# Reading an Antibody Interface, Change by Change

The target is a bacterial stress-response A/B barrel domain-containing protein, and the binder is an antibody Fv made of a heavy (VH) and a light (VL) variable domain. Both the structures and the outcomes below are computed by a prediction model, not measured, so real binding may differ.

Target sequence: MITHVVMMKFKPEVCDNDIDELEALLDGLPDKIDEIQSYDFGRDLVGSDRSYNFALVSVFANRDTLKHYQEHPAHQVVVKKLGGMCEHIAVVDYRNAPYRQQDENEPDPLKRNDLFRRP

Starting binder sequence: VH: QVQLQQPGTELVNPGASLKMSCKTSGYILANRAMHWVKQTPGQGLEWIGAIKQSLRRTSYSQKFKGKATLTTDTSSSTAYMQLSSLTSEDSAVYYCARQYHGAMDYWGQGTSVTVSS VL: QIVLTQSPSSLAVSVGEKVTLSCKSSQSVNLGGSDLNMLAWYQQKSGRSPKLLLHWASTRYSGVPDRFTGSGSGTDFTLTISSVKAEDLAVYYCQQHLKYPFTFGGGTKLEIK

The predicted pose of the binder on its target:
Amino acid sequence: MITHVVMMKFKPEVCDNDIDELEALLDGLPDKIDEIQSYDFGRDLVGSDRSYNFALVSVFANRDTLKHYQEHPAHQVVVKKLGGMCEHIAVVDYRNAPYRQQDENEPDPLKRNDLFRRP
Amino acid sequence: QVQLQQPGTELVNPGASLKMSCKTSGYILANRAMHWVKQTPGQGLEWIGAIKQSLRRTSYSQKFKGKATLTTDTSSSTAYMQLSSLTSEDSAVYYCARQYHGAMDYWGQGTSVTVSS
Amino acid sequence: QIVLTQSPSSLAVSVGEKVTLSCKSSQSVNLGGSDLNMLAWYQQKSGRSPKLLLHWASTRYSGVPDRFTGSGSGTDFTLTISSVKAEDLAVYYCQQHLKYPFTFGGGTKLEIK
């Protein structure tokens, strides 16, 4: 499974109504794009100097379904709106790790990684 | 290749509940929305609701809230709809249908429900 | 909810004739003010389940003959059968797939003389 993470930094002139419209479009995409397995988004709450304004976290089965999503006409409607709203967009695509139960999935203590990693 | 299999007929008593199945093959049920549609001669096609298990999302038409309950069993690749408190107005053909870009490309053959009067 | 009104309710035509079926929606079914119109058309033969013909107003589903064409935008949509065949005897439904609750038109019954 692939997690697709998008962070958006809006132009100064973007108002709450613009963001409301974006949210309405995003909320409707799972009903139009079959490949979406998970779709979560929201506005930034903290507003620090390093904060972006909005994020989307989505999940796809594989690279092919992510590609179908990115090329989907309904997604392209959102891309056009984001092009008018955003001064910067950052994207990360990564492979999901399997879920681990704490007591059954502890690392083998005889295998030493580098100096990093704690439970 | 994709198939949706529904039982053909169900004869039920008023006031009972009925849980009908939609067994799928040729795709992963959890990853696509399944729609349910009621058909009657006087009211045509009515959308009941949809379930997409990967999103844990179930949506209902207001008319069918409290009447219909949608679930899935992904281990058996089967979608279910339960109708509660059956009346003669529930006598209809009920379809399951797979989502395709928001439309519905594969349909089951339909379950004809008759609530005895 | 979005109401779809189909016309005519029924019609009878001869094989080879051109047929035009109307679907009008109570509100626009375009996505976000775009050119993408979320309207589907179905064919249902007696005793069978509906069969998808078109989605996005004009995009043919795989295997659908090219005599079936869709047009329109916003609130006014048309299904055209350029040369009717005997096998086209059916009821035709439109459906909006813009937003829940999804809704269907009342259908148009096509009969062959």

Residues are numbered sequentially along each chain, not by an antibody scheme.

The binder sits on a mixed surface of the target. Acidic D31 and D34 lie near P30, K32 and I36, with Q37 and S38 on an adjoining strand. VH covers most of this part: R32 forms a salt bridge with D34, R57 forms one with D31, and K52, S54 and Q99 add hydrogen bonds. VL leans on a greasier helical patch of L25, P73, A74 and V77, using L31, S34, L36 and W56. Its Y100 reaches across to D31.

Each mutant below is compared with the parent sequence, meaning the best design so far.

## 1. VH R32E + Y100D

What happens when CDR-H1 swaps a positive side chain for a negative one, while CDR-H3 trades an aromatic ring for a second acid?

Predicted affinity is far lower, so the parent sequence stays. In the parent, VH R32 packs on target D34 and forms a salt bridge with it, while VH Y100 only grazes the same residue. The model cannot place either new side chain reliably. Two acids brought close to an acidic residue probably repel it, though the pair cannot be split into separate effects.

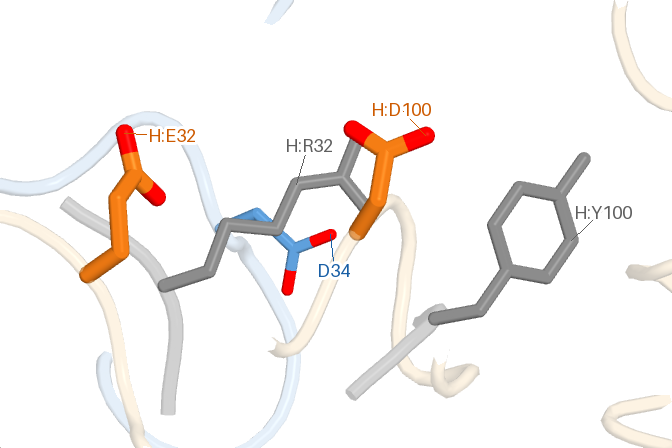
Close-up of VH R32E + Y100D, with the old side chains in gray, the new ones in orange and target D34 in blue. Each close-up shows one of several predicted models, with close polar atoms joined by dashes; a bond that most other predictions lack is treated as absent in the text.

## 2. VL L31F

Can the hydrophobic patch take a larger, aromatic side chain at this CDR-L1 position?

It can, with little consequence: predicted affinity is about the same, and the parent sequence is kept. VL L31 packs on target L25, K32, A74 and V77. F31 keeps all four contacts and adds L29. Both side chains are nonpolar, which likely explains why one substitutes for the other so easily.

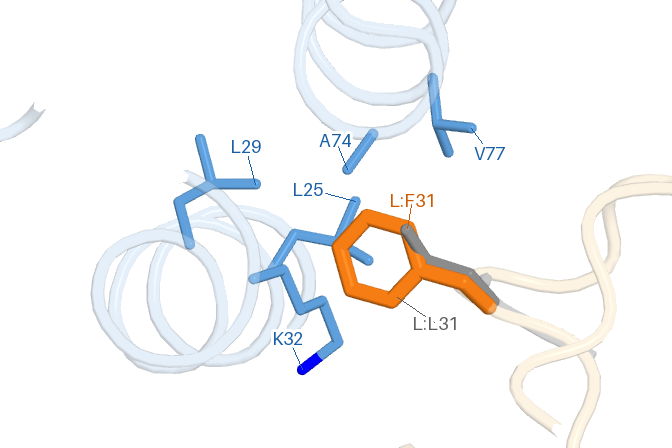
Close-up of VL L31F beside target L25, L29, K32, A74 and V77.

## 3. VH R32Y + VL M38L

Would a tyrosine serve in place of the CDR-H1 arginine, if methionine also becomes leucine in CDR-L1?

This mutant is expected to reduce affinity, and it is not carried forward. VH Y32 still packs on target D34 but has no charge with which to keep the salt bridge. VL L38 packs on target K32 just as M38 does. Elsewhere, VH R57 gains a salt bridge with target D27, which evidently does not make up the difference. The lost charge pairing at D34 is the likelier cause, but the two changes are not tested apart.

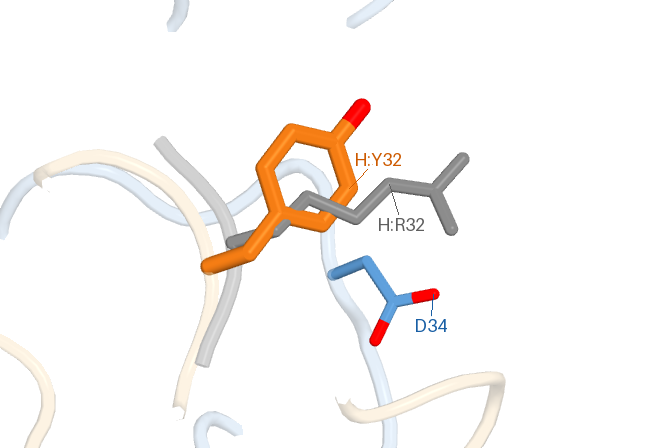
Close-up of VH R32Y beside target D34.

## 4. VH N31D + S54T

Here an amide becomes an acid in CDR-H1, and a serine gains a methyl group in CDR-H2. Does either matter?

Together they leave predicted affinity about level, so the parent sequence remains. VH N31 packs on target Q37, and D31 hydrogen-bonds to that residue instead. VH T54 repeats what S54 does, packing on Q37 and hydrogen-bonding to its backbone. Q37 is polar and uncharged, which may be why it accepts an acid as a neighbor.

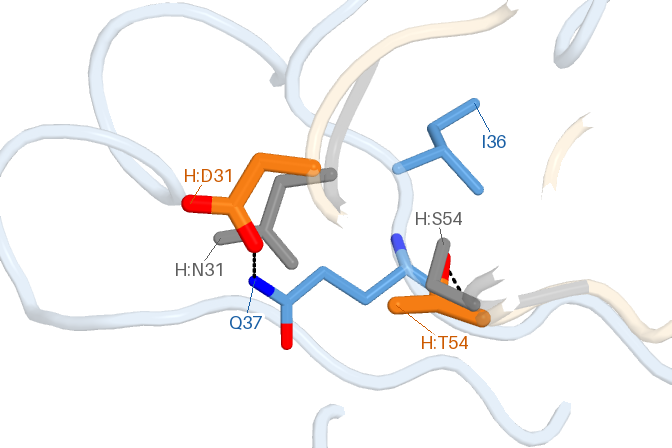
Close-up of VH N31D + S54T beside target I36 and Q37.

## 5. VL L36I

Leucine and isoleucine have the same atoms, differently branched. Is this CDR-L1 position sensitive to so small a difference?

Strikingly so: predicted affinity is far lower, and the change is dropped. VL L36 packs on target P73 and A74, whereas the model finds no dependable position for I36. Since the two side chains are equally greasy, shape is the natural suspect, although without a trustworthy pose the contacts cannot confirm it.

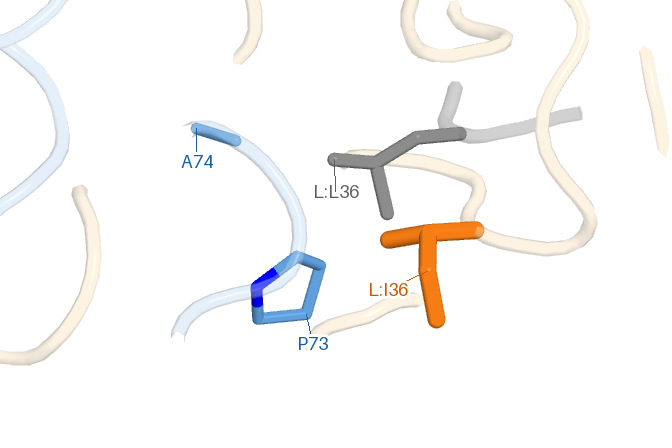
Close-up of VL L36I beside target P73 and A74.

## 6. VH Q99E

Glutamine and glutamate are nearly the same size. What does a negative charge do at this spot in CDR-H3?

A great deal, because the mutant is expected to reduce affinity sharply. The parent sequence stands. VH Q99 hydrogen-bonds to the backbone of target P30, packs on D31 and hydrogen-bonds to D34. E99 has no reliable modelled placement. With size almost unchanged, repulsion from those two aspartates is a reasonable inference.

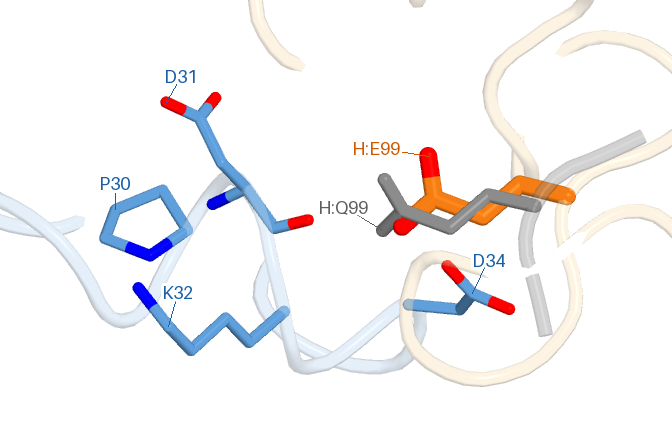
Close-up of VH Q99E beside target P30, D31, K32 and D34.

## 7. VH H101R

If arginine can pair with acids, might it also improve on a CDR-H3 histidine near D34?

Not according to the model: predicted affinity is lower, and histidine is retained. The side chain of VH H101 hydrogen-bonds to target H72, while its backbone bonds to D34. R101 keeps the backbone bond but loses the one to H72, and it forms no salt bridge. VH Q99 gains a hydrogen bond to the backbone of D31, while VL L36 no longer packs on A74. The longer arginine perhaps fits less well beside H72.

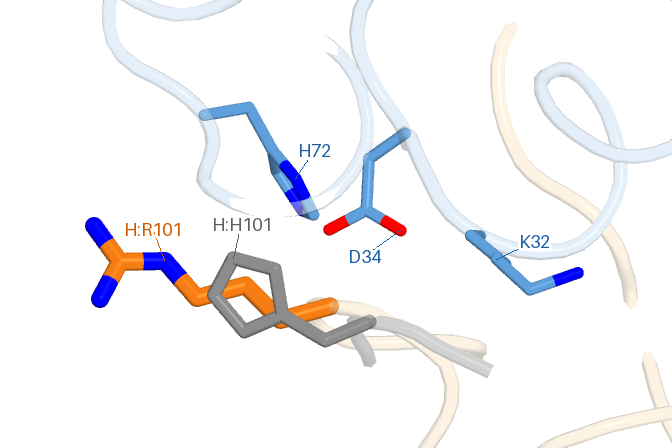
Close-up of VH H101R beside target K32, D34 and H72.

## 8. VH A33F + L55M

What if a small CDR-H1 residue with no steady contact becomes a large aromatic one, as a CDR-H2 leucine becomes methionine?

Predicted affinity is higher, and this mutant becomes the new parent sequence. VH F33 now packs on target P30, where A33 reached nothing consistently. VH M55 keeps P30 and Q37 but exchanges S38 for I36. Nearby, VH S54 gives up its packing on Q37 and its bond to the Q37 backbone for a hydrogen bond to the Q37 side chain, and VH Q99 gains a bond to the backbone of D31. More nonpolar surface against P30 may help, but the two changes share whatever credit is due.

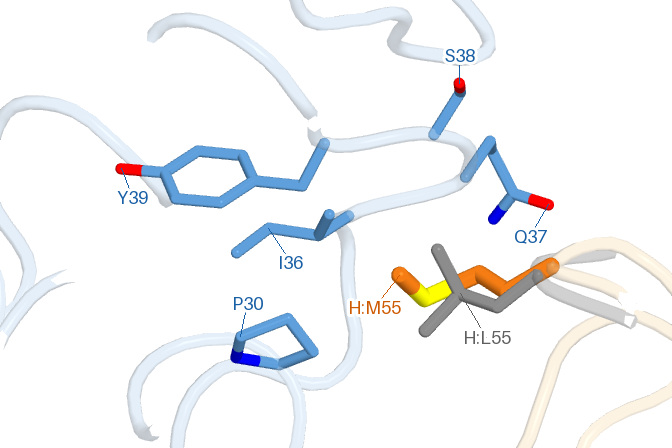
Close-up of VH L55M beside target P30, I36, Q37, S38 and Y39.

## 9. VL Y100R

At this CDR-L3 position, tyrosine faces an aspartate. Does arginine suit it better?

Yes, the single change is expected to enhance affinity, and it joins the parent sequence. VL Y100 packs on target D31 and hydrogen-bonds to it; R100 still packs there and forms a salt bridge. VL F102 also comes to pack on D31, while VH R57 lets go of P30. Opposite charges meeting at D31 offer a simple explanation.

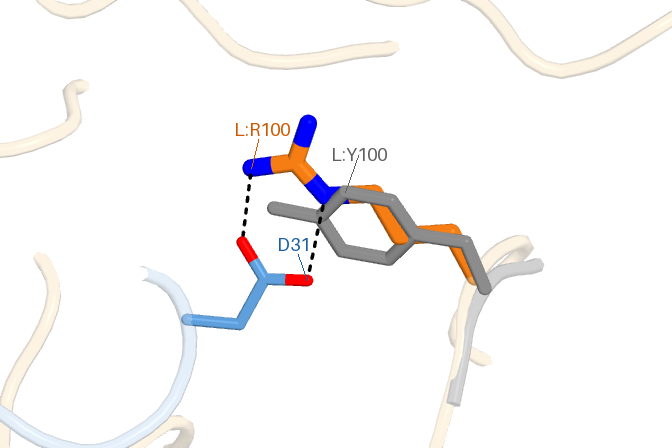
Close-up of VL Y100R beside target D31.

## 10. VL G32P + L36Q

Now CDR-L1 receives a rigid proline in place of glycine, and a polar amide in place of leucine. Can the loop absorb both?

The model says no: predicted affinity is far lower, and the parent sequence holds. VL G32 grazes target L25 and V77, but P32 touches only V77, and weakly. VL Q36 stays on P73 and loses A74. The disturbance extends into VH, where K52 loses its bond to the D34 backbone and M55 trades I36 and Q37 for Y39. VH F33 gains packing on D31, and VH R57 gains a salt bridge with D27, without rescuing the mutant. A polar side chain probably suits the nonpolar patch poorly, but proline could be equally to blame.

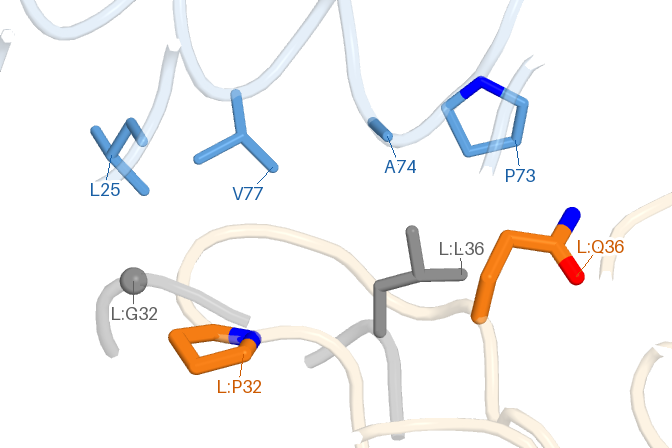
Close-up of VL G32P + L36Q beside target L25, P73, A74 and V77.

## 11. VH K52D + VL S34N

How does the interface respond when a CDR-H2 lysine turns acidic and a CDR-L1 serine becomes a bulkier asparagine?

Badly, with predicted affinity far lower and neither change retained. VH K52 hydrogen-bonds to the backbone of target D34 and I36, and VL S34 packs on V77. Neither replacement can be placed with confidence. An acid near D34 is a plausible source of trouble, yet the contribution of S34N remains unknown.

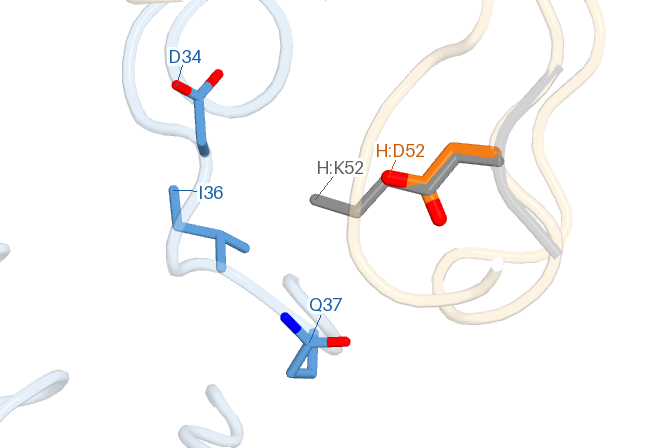
Close-up of VH K52D, with the mutant laid onto the earlier design's pose, beside target D34, I36 and Q37.

## 12. VL F102Y

What does one added hydroxyl do to the CDR-L3 phenylalanine that packs on D31?

Very little overall: predicted affinity is practically unchanged, and the parent sequence stays. VL Y102 merely brushes target D31. VH R57 regains packing on P30 and a salt bridge with D31, while VH F33 loses P30, and VH Q99 loses both its bond to the P30 backbone and its packing on D31. These gains and losses may roughly cancel.

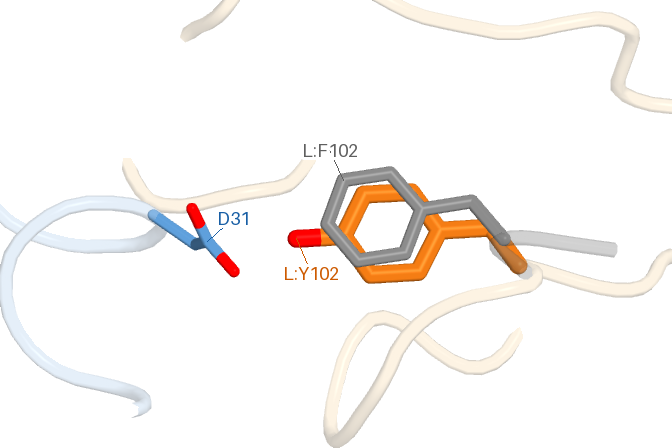
Close-up of VL F102Y beside target D31.

## 13. VL L31M + L98T

Can CDR-L1 use a more flexible nonpolar side chain while CDR-L3 takes a smaller, polar one?

Apparently, since predicted affinity is about equal to the parent's, which is kept. VL M31 packs on the same target residues as L31: L25, K32, A74 and V77. Position 98 bonds to K32 through its own backbone, and T98 preserves that bond. VL L36 also gains contact with V77. A contact made by the backbone presumably depends less on which side chain is present.

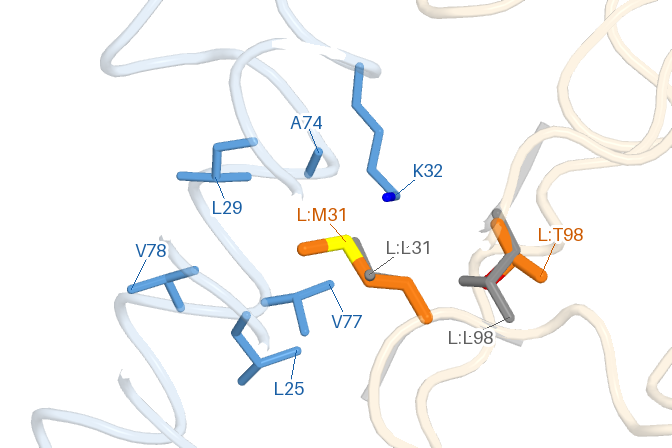
Close-up of VL L31M + L98T, with the old binder laid onto the new pose, beside target L25, L29, K32, A74, V77 and V78.

## 14. VH Q99N + VL N37S

Position 99 of CDR-H3 keeps its amide but becomes shorter, and a CDR-L1 asparagine becomes serine. Is the shorter reach a handicap?

It does not seem to be: predicted affinity is higher, and both changes enter the parent sequence. VH N99 retains hydrogen bonds to the backbone of target D31 and to D34, though it loses the P30 backbone and its packing on D31. VH H101 gives up its backbone bond to D34, while its side chain gains a bond to the K32 backbone and packs on H72. VH F33 adds packing on D31. VL position 37 has no steady target contact before or after. The smaller amide may let neighboring residues settle closer, but N37S cannot be excluded as a contributor.

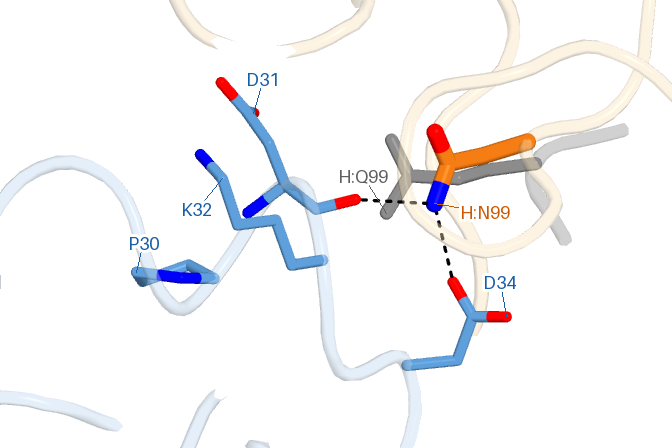
Close-up of VH Q99N beside target P30, D31, K32 and D34.

## 15. VH R32Q + VL L36V

What if the CDR-H1 arginine becomes a neutral amide, and the CDR-L1 leucine a shorter valine?

The mutant is expected to reduce affinity, and the parent sequence is unchanged. VH Q32 packs on target D34 without a salt bridge. VL L36 packs on P73, A74 and V77, but V36 barely reaches V77. New contacts from VH R57 to D27, a salt bridge and a backbone hydrogen bond, do not compensate. Lost charge and lost nonpolar contact both fit the result, and their shares cannot be separated.

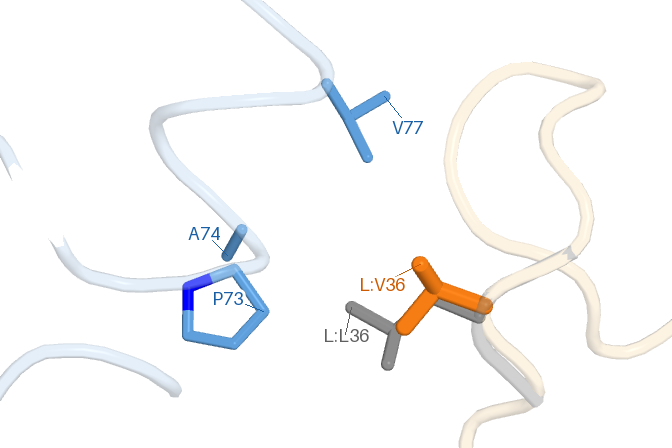
Close-up of VL L36V beside target P73, A74 and V77.

## The best design

The best design is the mutant from trial 14. It carries VH A33F + L55M + Q99N and VL N37S + Y100R, and its predicted affinity is far higher than that of the starting sequence.

Final binder sequence: VH: QVQLQQPGTELVNPGASLKMSCKTSGYILANRFMHWVKQTPGQGLEWIGAIKQSMRRTSYSQKFKGKATLTTDTSSSTAYMQLSSLTSEDSAVYYCARNYHGAMDYWGQGTSVTVSS VL: QIVLTQSPSSLAVSVGEKVTLSCKSSQSVNLGGSDLSMLAWYQQKSGRSPKLLLHWASTRYSGVPDRFTGSGSGTDFTLTISSVKAEDLAVYYCQQHLKRPFTFGGGTKLEIK

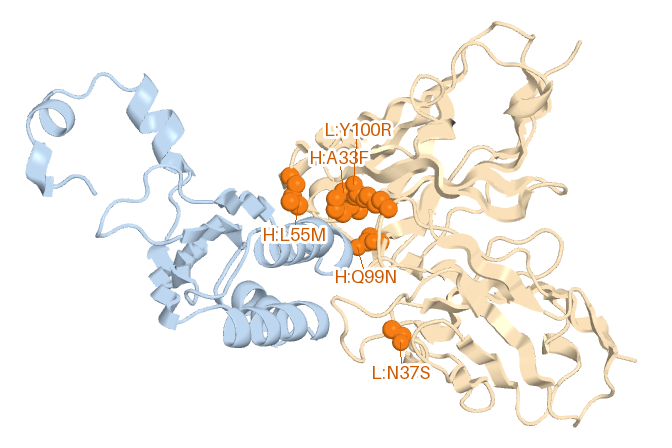
The whole final complex, with the target in pale blue, the binder in pale orange and the side chains that differ from the start as orange spheres.

## What this target wants from a binder

The predictions favor positive charge opposite the target's acidic residues. VL R100 at D31 is the clearest case, because that change was made alone. VH R32 at D34 fits too: glutamate, tyrosine and glutamine all fare worse there, though always alongside another change. VH K52 probably belongs with them, with the same caution. Arginine is no universal remedy, however, since VH H101 does better as histidine beside H72.

VH position 99 favors an uncharged amide. Glutamate alone is strongly disfavored, while asparagine appears in an improved mutant that also carries VL N37S.

On the helical patch, VL position 36 calls for leucine specifically. Isoleucine alone is predicted to be very harmful, and valine and glutamine appear only in weaker mutants. VL position 31 is more forgiving, accepting leucine or phenylalanine, and apparently methionine. Near P30, phenylalanine at VH 33 and methionine at VH 55 are favored as a pair.

The main thing to avoid is an acid facing D31 or D34. An acid beside Q37, as in VH N31D, seems tolerable. It is also wise to leave VL G32 and S34 alone, since proline and asparagine there appear only in strongly weakened mutants, even if their own effects remain unproven.